# Nanobody mutations at the surface of a rhodanese-like protein

The target was a rhodanese-like domain-containing protein from Sphingomonadales.

Target sequence: MPRLLSLTLALALATLAAAQTAAAQPANPQIDYGAFVKLAQQLEPVRAAHRLPWVEFARRARADGALLLDARSERAFNLGHIRGAVNLPFSDFTEAALRDAIGADRGRPIYIYCNNNFTDNRAPVVTKRIDMALNIPTFVNLHGYGYANVWELADLVSTAQLGPDWVANAG

Starting nanobody, numbered sequentially along the chain: QVQLVESGGGLVQVGGSLRLSCVVSGSISSRATFGWYRQAPGKRREMVADIYTGGVTDYAGSVKGRFTISRDNAKKTSYLQMNNVKPEDTGVYYCRLNSARTYWGQGTQVTVSS

Folding the sequences together gives this model.
């Protein structure tokens, strides 16, 4: 009885260990999680140098050749956005979609904002978790696709403070 | 090569109407925004109207309620319907396309006469 119990326990531990190693899935060659983490870490000081207060952000975003990019959903954009923004939802980012929206000039200045730039905390600018603010993945993705001239709105403002620079529609 | 050609400018009487067209040749972004800007003699070029991909519009306060911007994506064309025109609407009207880059048309003259 003790040898049977020890053998069955050893077999159960061996099958658990084998199941844990067998449960490890093969790498997906189209997904590189570690490369994303490394890029995000490398970009943190770059982002810190590429943040602009509202007045300077707005001034630069309106210059010819600039792109004011709104990576929020189409629904949020249609309800309200910064005047002159181009909408490309973050979920639609691909090499082709970014080239279509931004063009071939990898040096084109791009200005980004998201919901978490606004104090309103209601549609169309409902606040996301601070570690999930849309500007974070947008900044990293743009760099990953080769668009490095990216500038982020630094300020926390209300849509009322933007006045005529906020385009609002009831729908 | 992207080119913008405005048409429809001319002389119009105060209180009258005029329709401007802007036709784009070449490839444009599916996210492109059309705009109309104007410049009066001795003044800066000013925004008149924008129309975004989804059909959302934005107007300068001085033209809101009188002017209507529209777009026909199949024809790669934007229109500016100018109603109840005033002497201060006189100027050169420029089509703007924000696409792979910013493009401007050569402009079309609108002159409002009494």
């Amino acid at each position: 009885m003790p040898r049977l119990l020890s053998l069955t326990l050893a077999l159960a531990l061996a099958t658990l260990a084998a199941a844990q190693t067998a449960a490890a899935q093969p790498a997906n060659p189209q997904i590189d999680y570690g490369a994303f983490v490394k890029l995000a870490q490398q970009l943190e000081p770059v982002r810190a140098a590429h943040r602009l207060p509202w007045v300077e952000f707005a001034r630069r975003a309106r210059a010819d050749g600039a792109l004011l990019l709104d990576a929020r959903s189409e629904r949020a954009f249609n309800l309200g956005h910064i005047r002159g923004a181009v909408n490309l939802p973050f979920s639609d980012f691909t090499e082709a979609a970014l080239r279509d929206a931004i063009g071939a000039d990898r040096g084109r200045p791009i200005y980004i904002y998201c919901n978490n730039n606004f104090t309103d905390n209601r549609a169309p600018v409902v606040t996301k978790r601070i570690d999930m603010a849309l500007n974070i993945p947008t900044f990293v993705n743009l760099h990953g696709y080769g668009y490095a001239n990216v500038w982020e709105l630094a300020d926390l403002v209300s849509t009322a403070q933007l006045g005529p620079d906020w385009v609002a529609n009831a729908g | 090569q992207v080119q913008l050609v405005e048409s429809g400018g001319g002389l119009v009487q105060v209180g009258g109407s005029l329709r401007l067209s802007c036709v784009v040749s070449g490839s444009i972004s599916s996210r492109a925004t059309f705009g109309w800007y104007r410049q009066a003699p001795g003044k800066r070029r000013e925004m008149v109207a924008d129309i975004y991909t989804g059909g959302v519009t934005d107007y300068a306060g001085s033209v809101k309620g009188r002017f209507t911007i529209s777009r026909d994506n199949a024809k790669k064309t934007s229109y500016l319907q100018m109603n109840n025109v005033k002497p201060e609407d006189t100027g050169v009207y420029y089509c703007r396309l924000n696409s792979a880059r910013t493009y401007w048309g050569q402009g079309t003259q609108v002159t409002v006469s009494s």

Nothing was measured in the laboratory: all structures were computed, and each effect was judged by how a structure prediction model scored the interface.

## Polar side chains of CDR1 and CDR2

The first trial introduced D58Y into CDR2, and the result was far inferior by the score to the starting design, which remained the incumbent. D58 had formed a salt bridge with target R83 and rested against target V167. The mutant could not be placed reliably, so its contacts are unknown, but trading a small acid for a bulky, neutral ring plausibly removed an electrostatic anchor.

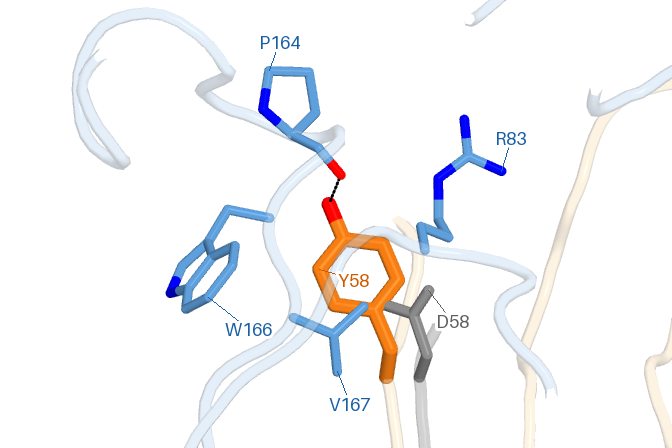
D58Y beside target R83, P164, W166 and V167, with the old side chain in gray, the new one in orange and target residues in blue. Only one of the repeated predictions is pictured each time, with dashes for its possible hydrogen bonds; the text counts only contacts that most of the models share.

S30Y, in CDR1, was predicted to be severely damaging. The serine had hydrogen-bonded to D100, on a target helix, through its side chain and its backbone. Again no dependable binding geometry emerged. Tyrosine keeps a hydroxyl but carries it much farther from the main chain, which may be incompatible with such a close approach.

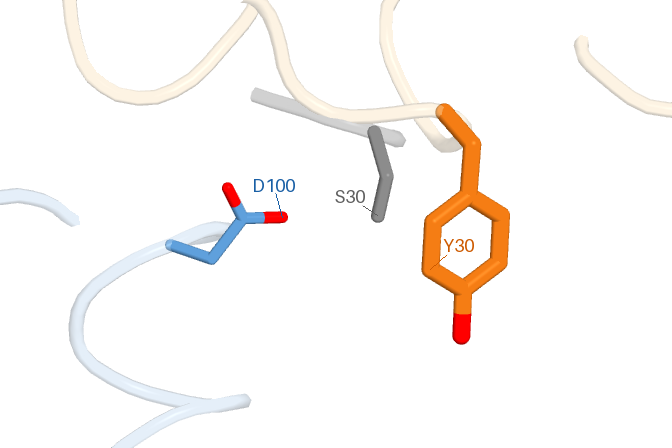
S30Y shown with target D100.

With Y52H and D58Q together in CDR2, the modelled interface deteriorated sharply. Y52 had lain against target F77, H81 and G84 and hydrogen-bonded to the G84 backbone. The pair of mutations shrank this ring and removed the charge facing target R83. The resulting complex was too uncertain to interpret, and this trial could not apportion the loss.

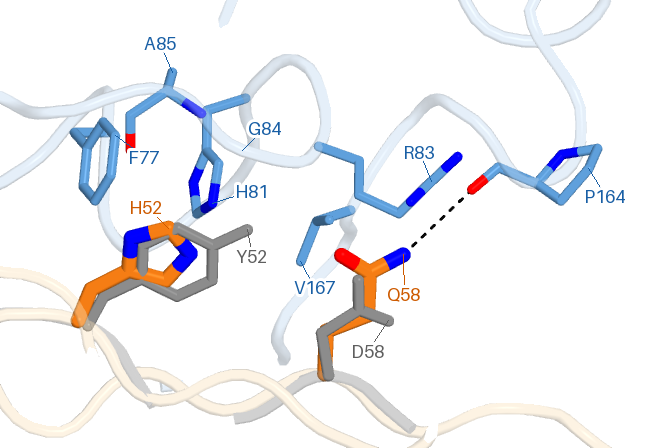
Y52H and D58Q among target F77, H81, R83, G84 and V167.

## The target strand around V86 and its flanks

The next trial combined R31K in CDR1 with N98L in CDR3 and proved markedly inferior by the score. R31 had formed a salt bridge with target D92 and leaned on target A101, whereas lysine only grazed target V86 to P89 and D100. Leucine could not reproduce the hydrogen bond from N98 to target R108. Binder Y52 gained a bond to target H81, but the bonds from binder S99 to target R108 and from binder W104 to target D64 disappeared. Either mutation could have started this wider loosening.

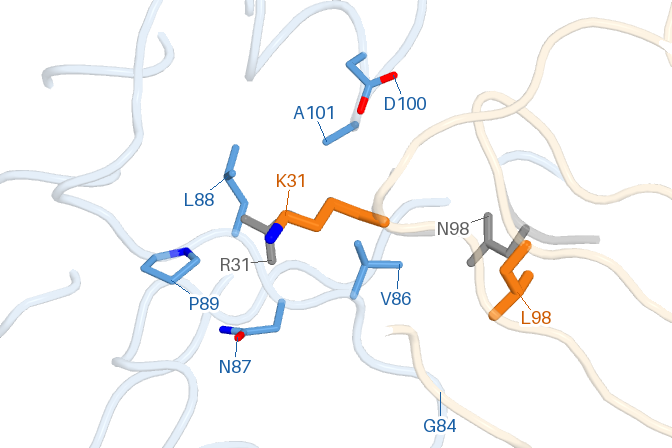
R31K and N98L near target G84, V86, N87, P89, D100 and A101.

T33I, in CDR1, was predicted to be strongly advantageous and became the new incumbent. Threonine had made only marginal contact with A85 and V86 on a target strand, while isoleucine settled against V86. Both side chains branch at the β-carbon, so the substitution probably preserved the local backbone while replacing a hydroxyl with enough hydrocarbon to reach the valine.

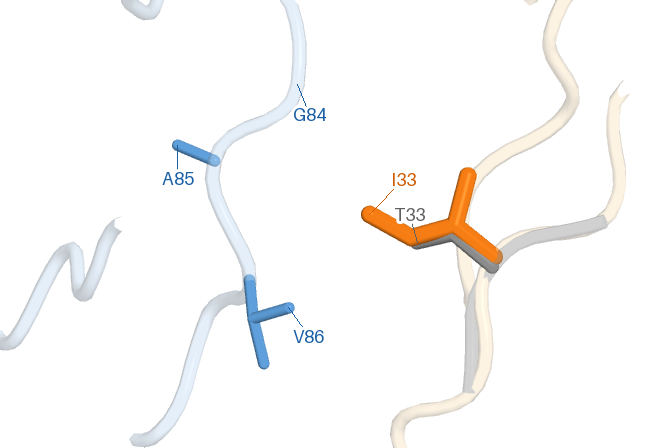
T33I alongside target G84, A85 and V86.

When I28P in CDR1 and Y59F in CDR2 were added to this design, the modelled interface deteriorated. Binder position 28 remained at the fringe of target D100, and position 59 lost its faint contact with target R83. The clearer losses lay elsewhere, in the links from binder R31, N98 and W104 to target D92, R108 and D64, respectively. Proline might have altered the loop, but the local contacts do not explain the result.

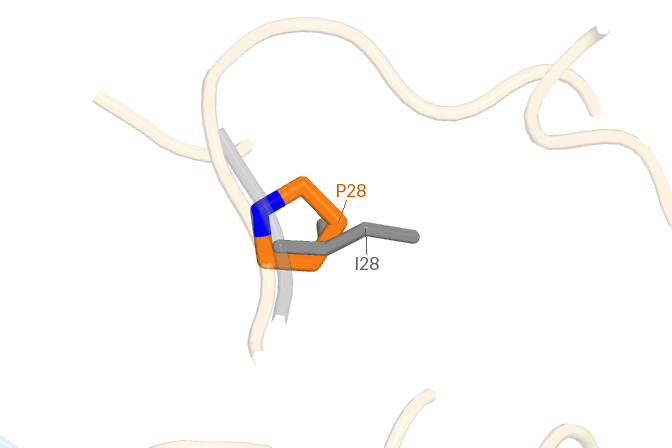
I28P, with no target residue near enough to be drawn.

S29Y in CDR1, paired with Y52E in CDR2, was predicted to be highly damaging. S29 had hydrogen-bonded to target D100. The tyrosine instead spread across target V86, L88, D100 and A101 and bonded to the N87 backbone, while binder S30 lost its hold on D100. E52 hydrogen-bonded to target H81 but gave up F77 and G84, and binder R31 switched its salt bridge from target D92 to E74. The new contacts apparently did not compensate for those displaced.

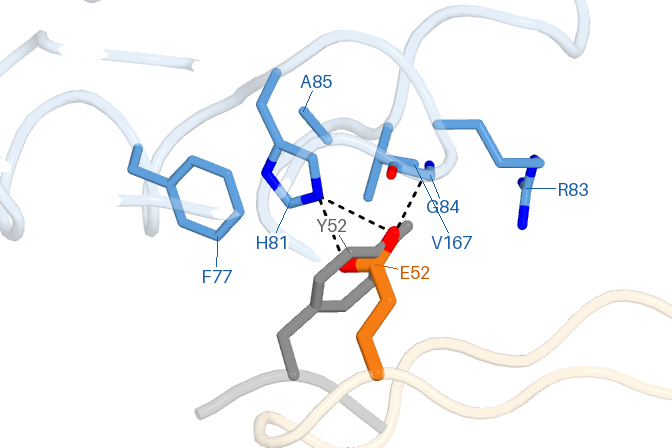
Y52E facing target F77, H81, R83, G84, A85 and V167.

## The target loops bearing R83, G84 and D64

D58A was inferior to the incumbent by the score. Alanine retained the contact with target V167 but could form no salt bridge with R83. Because that bridge was the only evident loss, the trial suggested that the charge itself mattered, in keeping with the earlier tyrosine and glutamine variants.

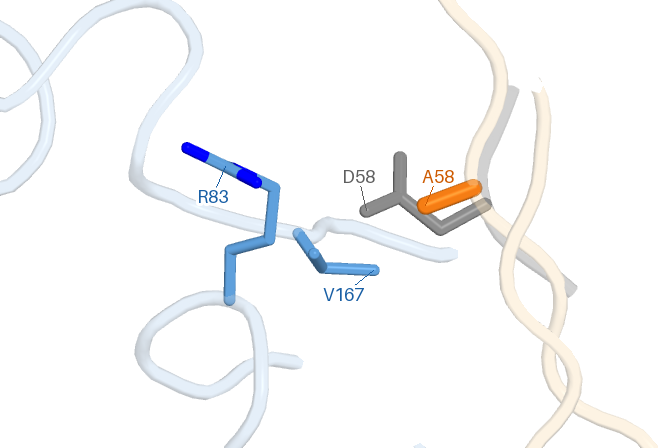
D58A next to target R83 and V167.

The CDR3 mutation R96N was also predicted to be damaging. Arginine had only brushed target D64, and the shorter, neutral asparagine made no persistent contact with the target. Binder W104 also lost its grip on D64, and binder N98 its hydrogen bond to target R108. A long, positive side chain near the acidic loop may therefore have helped to position its neighbours.

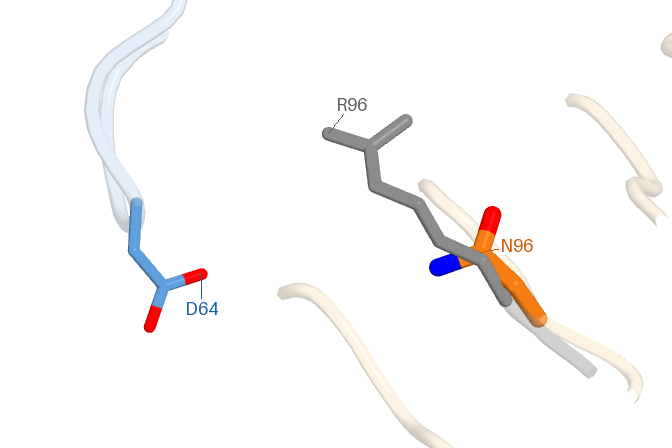
R96N shown with target D64.

With Y52H alone, the modelled interface deteriorated. Histidine still lay against target F77, but it lost H81 and G84, and its hydrogen bond went to the backbone of A85 instead of G84. Tyrosine seemed better able to span this patch while placing a polar group at the G84 backbone, something glutamate had not achieved either.

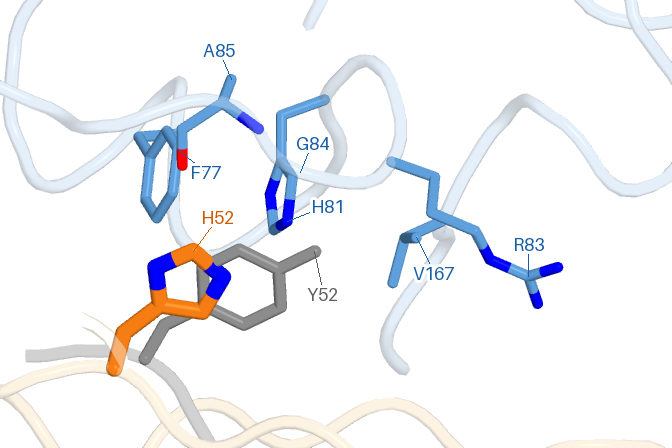
Y52H near target F77, H81, R83, G84 and A85.

## CDR3 and the surface around D64 and R108

The adjacent CDR3 mutations N98H and S99G gave a design superior by the score, and both were carried forward in the new incumbent. H98 gave up the asparagine's hydrogen bond to target R108 and made only light contacts, including with target A66, L67 and V86. G99 kept the backbone bond to R108.

The gains appeared around them: binder R96 formed a salt bridge with target D64, binder I33 reached target G84, and the backbone of binder A100 bonded to that of target A101. Glycine's conformational freedom may have let the loop seat more closely, although neither mutation was tested alone.

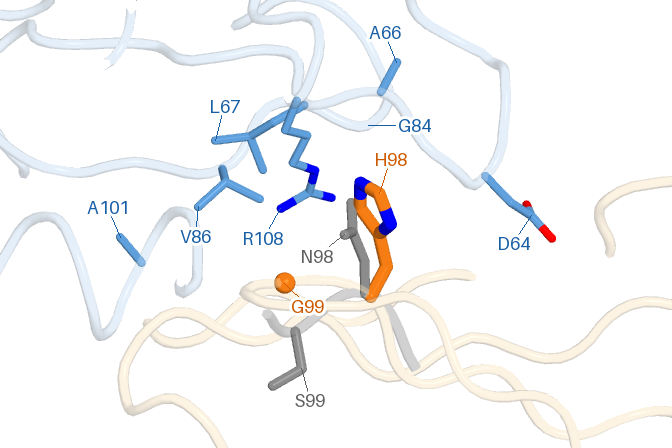
N98H and S99G amid target D64, A66, L67, G84, V86, A101 and R108.

T102V, farther along CDR3, was inferior to this incumbent by the score. Threonine had rested against target D64 and hydrogen-bonded to its backbone. Valine, nearly identical in shape, kept the contact but had no hydroxyl for the bond, and the backbone link between binder A100 and target A101 also vanished. The comparison implied that the hydroxyl helped to hold the loop in register.

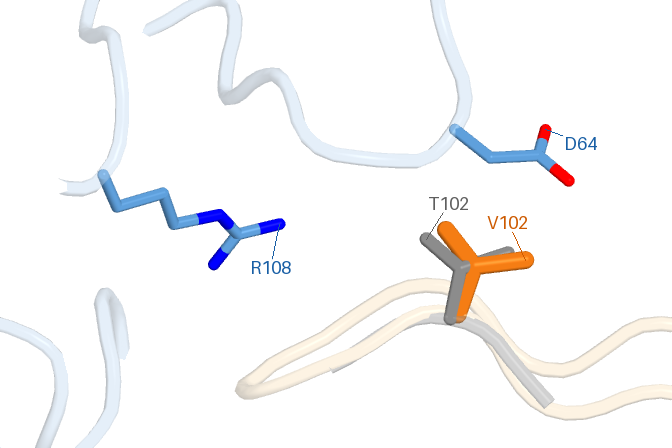
T102V with target D64 and R108.

T102K was likewise predicted to be damaging. Lysine stayed against target D64 but hydrogen-bonded to the backbone of target R62 instead. Binder R96 lost its salt bridge, W104 its close fit against D64, and A100 its bond to target A101. Although a positive charge might seem suited to an acidic loop, the long side chain apparently could not replace threonine's short-range bond.

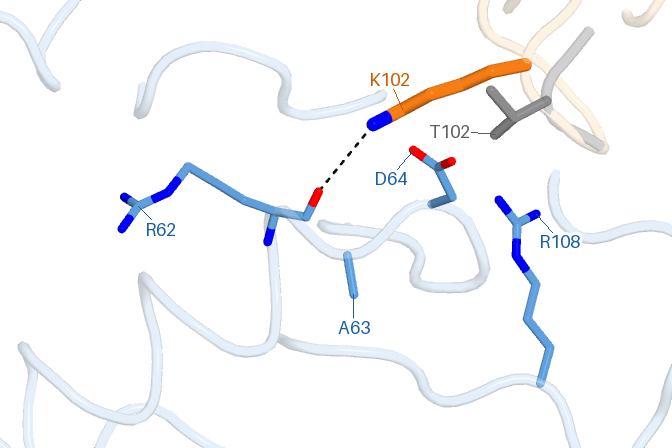
T102K beside target R62, A63, D64 and R108.

G54E in CDR2 and A100L in CDR3 together caused a large deterioration of the modelled interface. Binder G54 had sat at the edge of target E74 and N78, and glutamate brought a negative charge up against E74. Binder A100 had bonded through its backbone to target A101 and R108, whereas leucine merely skimmed that region. The salt bridge from binder R96 to target D64 was lost too. Repulsion and crowding were both plausible causes, and the trial did not separate them.

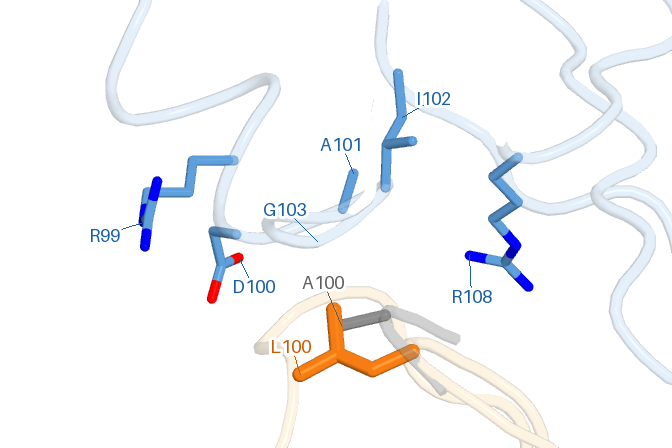
A100L near target R99, D100, A101, I102, G103 and R108.

G99F, in CDR3, was far inferior by the score. Glycine's backbone bond to target R108 gave way to glancing contacts with target L67, A101 and R108. Binder S29 gained a hydrogen bond to target D100, but binder M47, R96 and A100 lost their links to target R83, D64 and A101, respectively. Since serine had also supported the R108 bond, bulk was the likely problem.

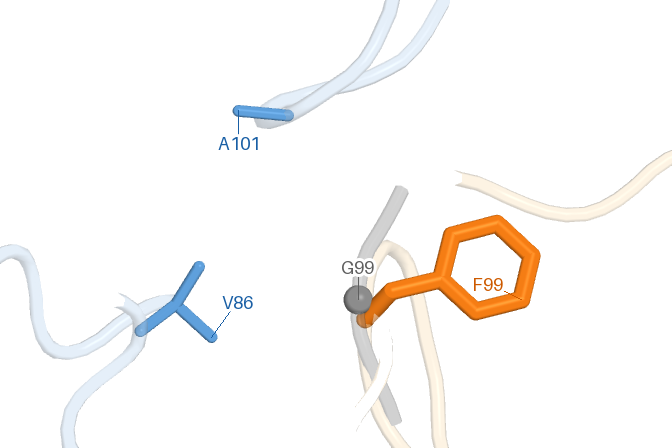
G99F shown with target V86 and A101.

The combination of S29D in CDR1 and G99M in CDR3 was predicted to be severely damaging. Aspartate replaced serine's backbone-directed bond and close fit at target D100 with an encounter between negative charges. Methionine, like phenylalanine, lost the bond to target R108. The nanobody moved on the target, and binder S30 and R31 lost their hydrogen bonds to target D100 and N87. Either mutation could have contributed.

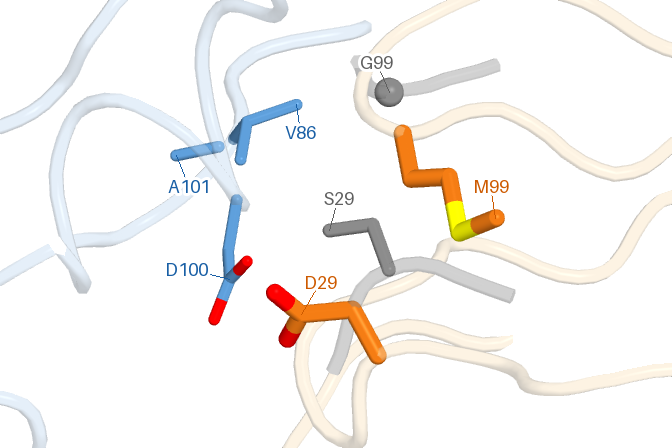
G99M and S29D with target V86, D100 and A101.

With R101G and T102D in CDR3, the modelled interface deteriorated greatly. Binder R101 had been in only slight contact with target R108, and glycine lost even that. D102 forfeited threonine's hydrogen bond and placed a carboxylate near target D64, which also lost its polar links to binder R96 and W104. Charge repulsion offered a natural explanation, though glycine may also have loosened the loop.

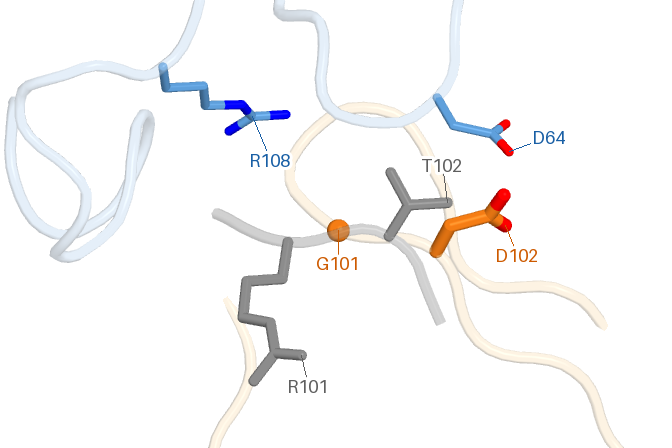
T102D and R101G beside target D64 and R108.

## What the target asks of a binder

The best design overall carried T33I, N98H and S99G. It was far superior to the starting nanobody by the score, and its interface was predicted with confidence.

Final sequence: QVQLVESGGGLVQVGGSLRLSCVVSGSISSRAIFGWYRQAPGKRREMVADIYTGGVTDYAGSVKGRFTISRDNAKKTSYLQMNNVKPEDTGVYYCRLHGARTYWGQGTQVTVSS

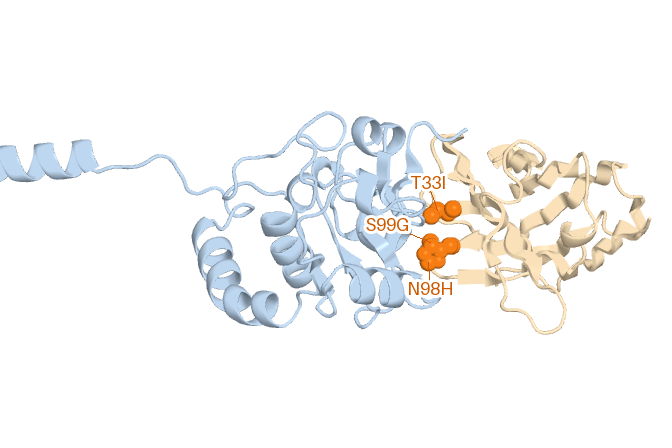
The whole final complex, with the target in pale blue, the binder in pale orange and side chains that differ from the start as orange spheres.

In CDR1, the predictions favored small hydroxyl side chains at binder positions 29 and 30, against target D100, and a branched hydrophobic residue at 33, against target G84 and V86. Isoleucine there was the only gain traced to a single mutation. In CDR2, they favored tyrosine at 52 to cover target F77, H81 and G84, and aspartate at 58 to pair with target R83. Binder M47, V56 and W104 also contacted the target but were never varied.

In CDR3, the predictions favored arginine at 96 and threonine at 102, both engaging target D64. Histidine at 98 was favored in company with glycine at 99. Small residues at 99 and 100 appeared to let the binder's backbone bond to target R108 and A101.

The changes to avoid, on these predictions, were bulky side chains at binder positions 30 and 99, loss of the charge at 58 or 96, and loss of the hydroxyl at 102. Large residues at 29 and 100, and acids facing target D64, E74 or D100, were also disfavored, although that evidence came only from paired mutations.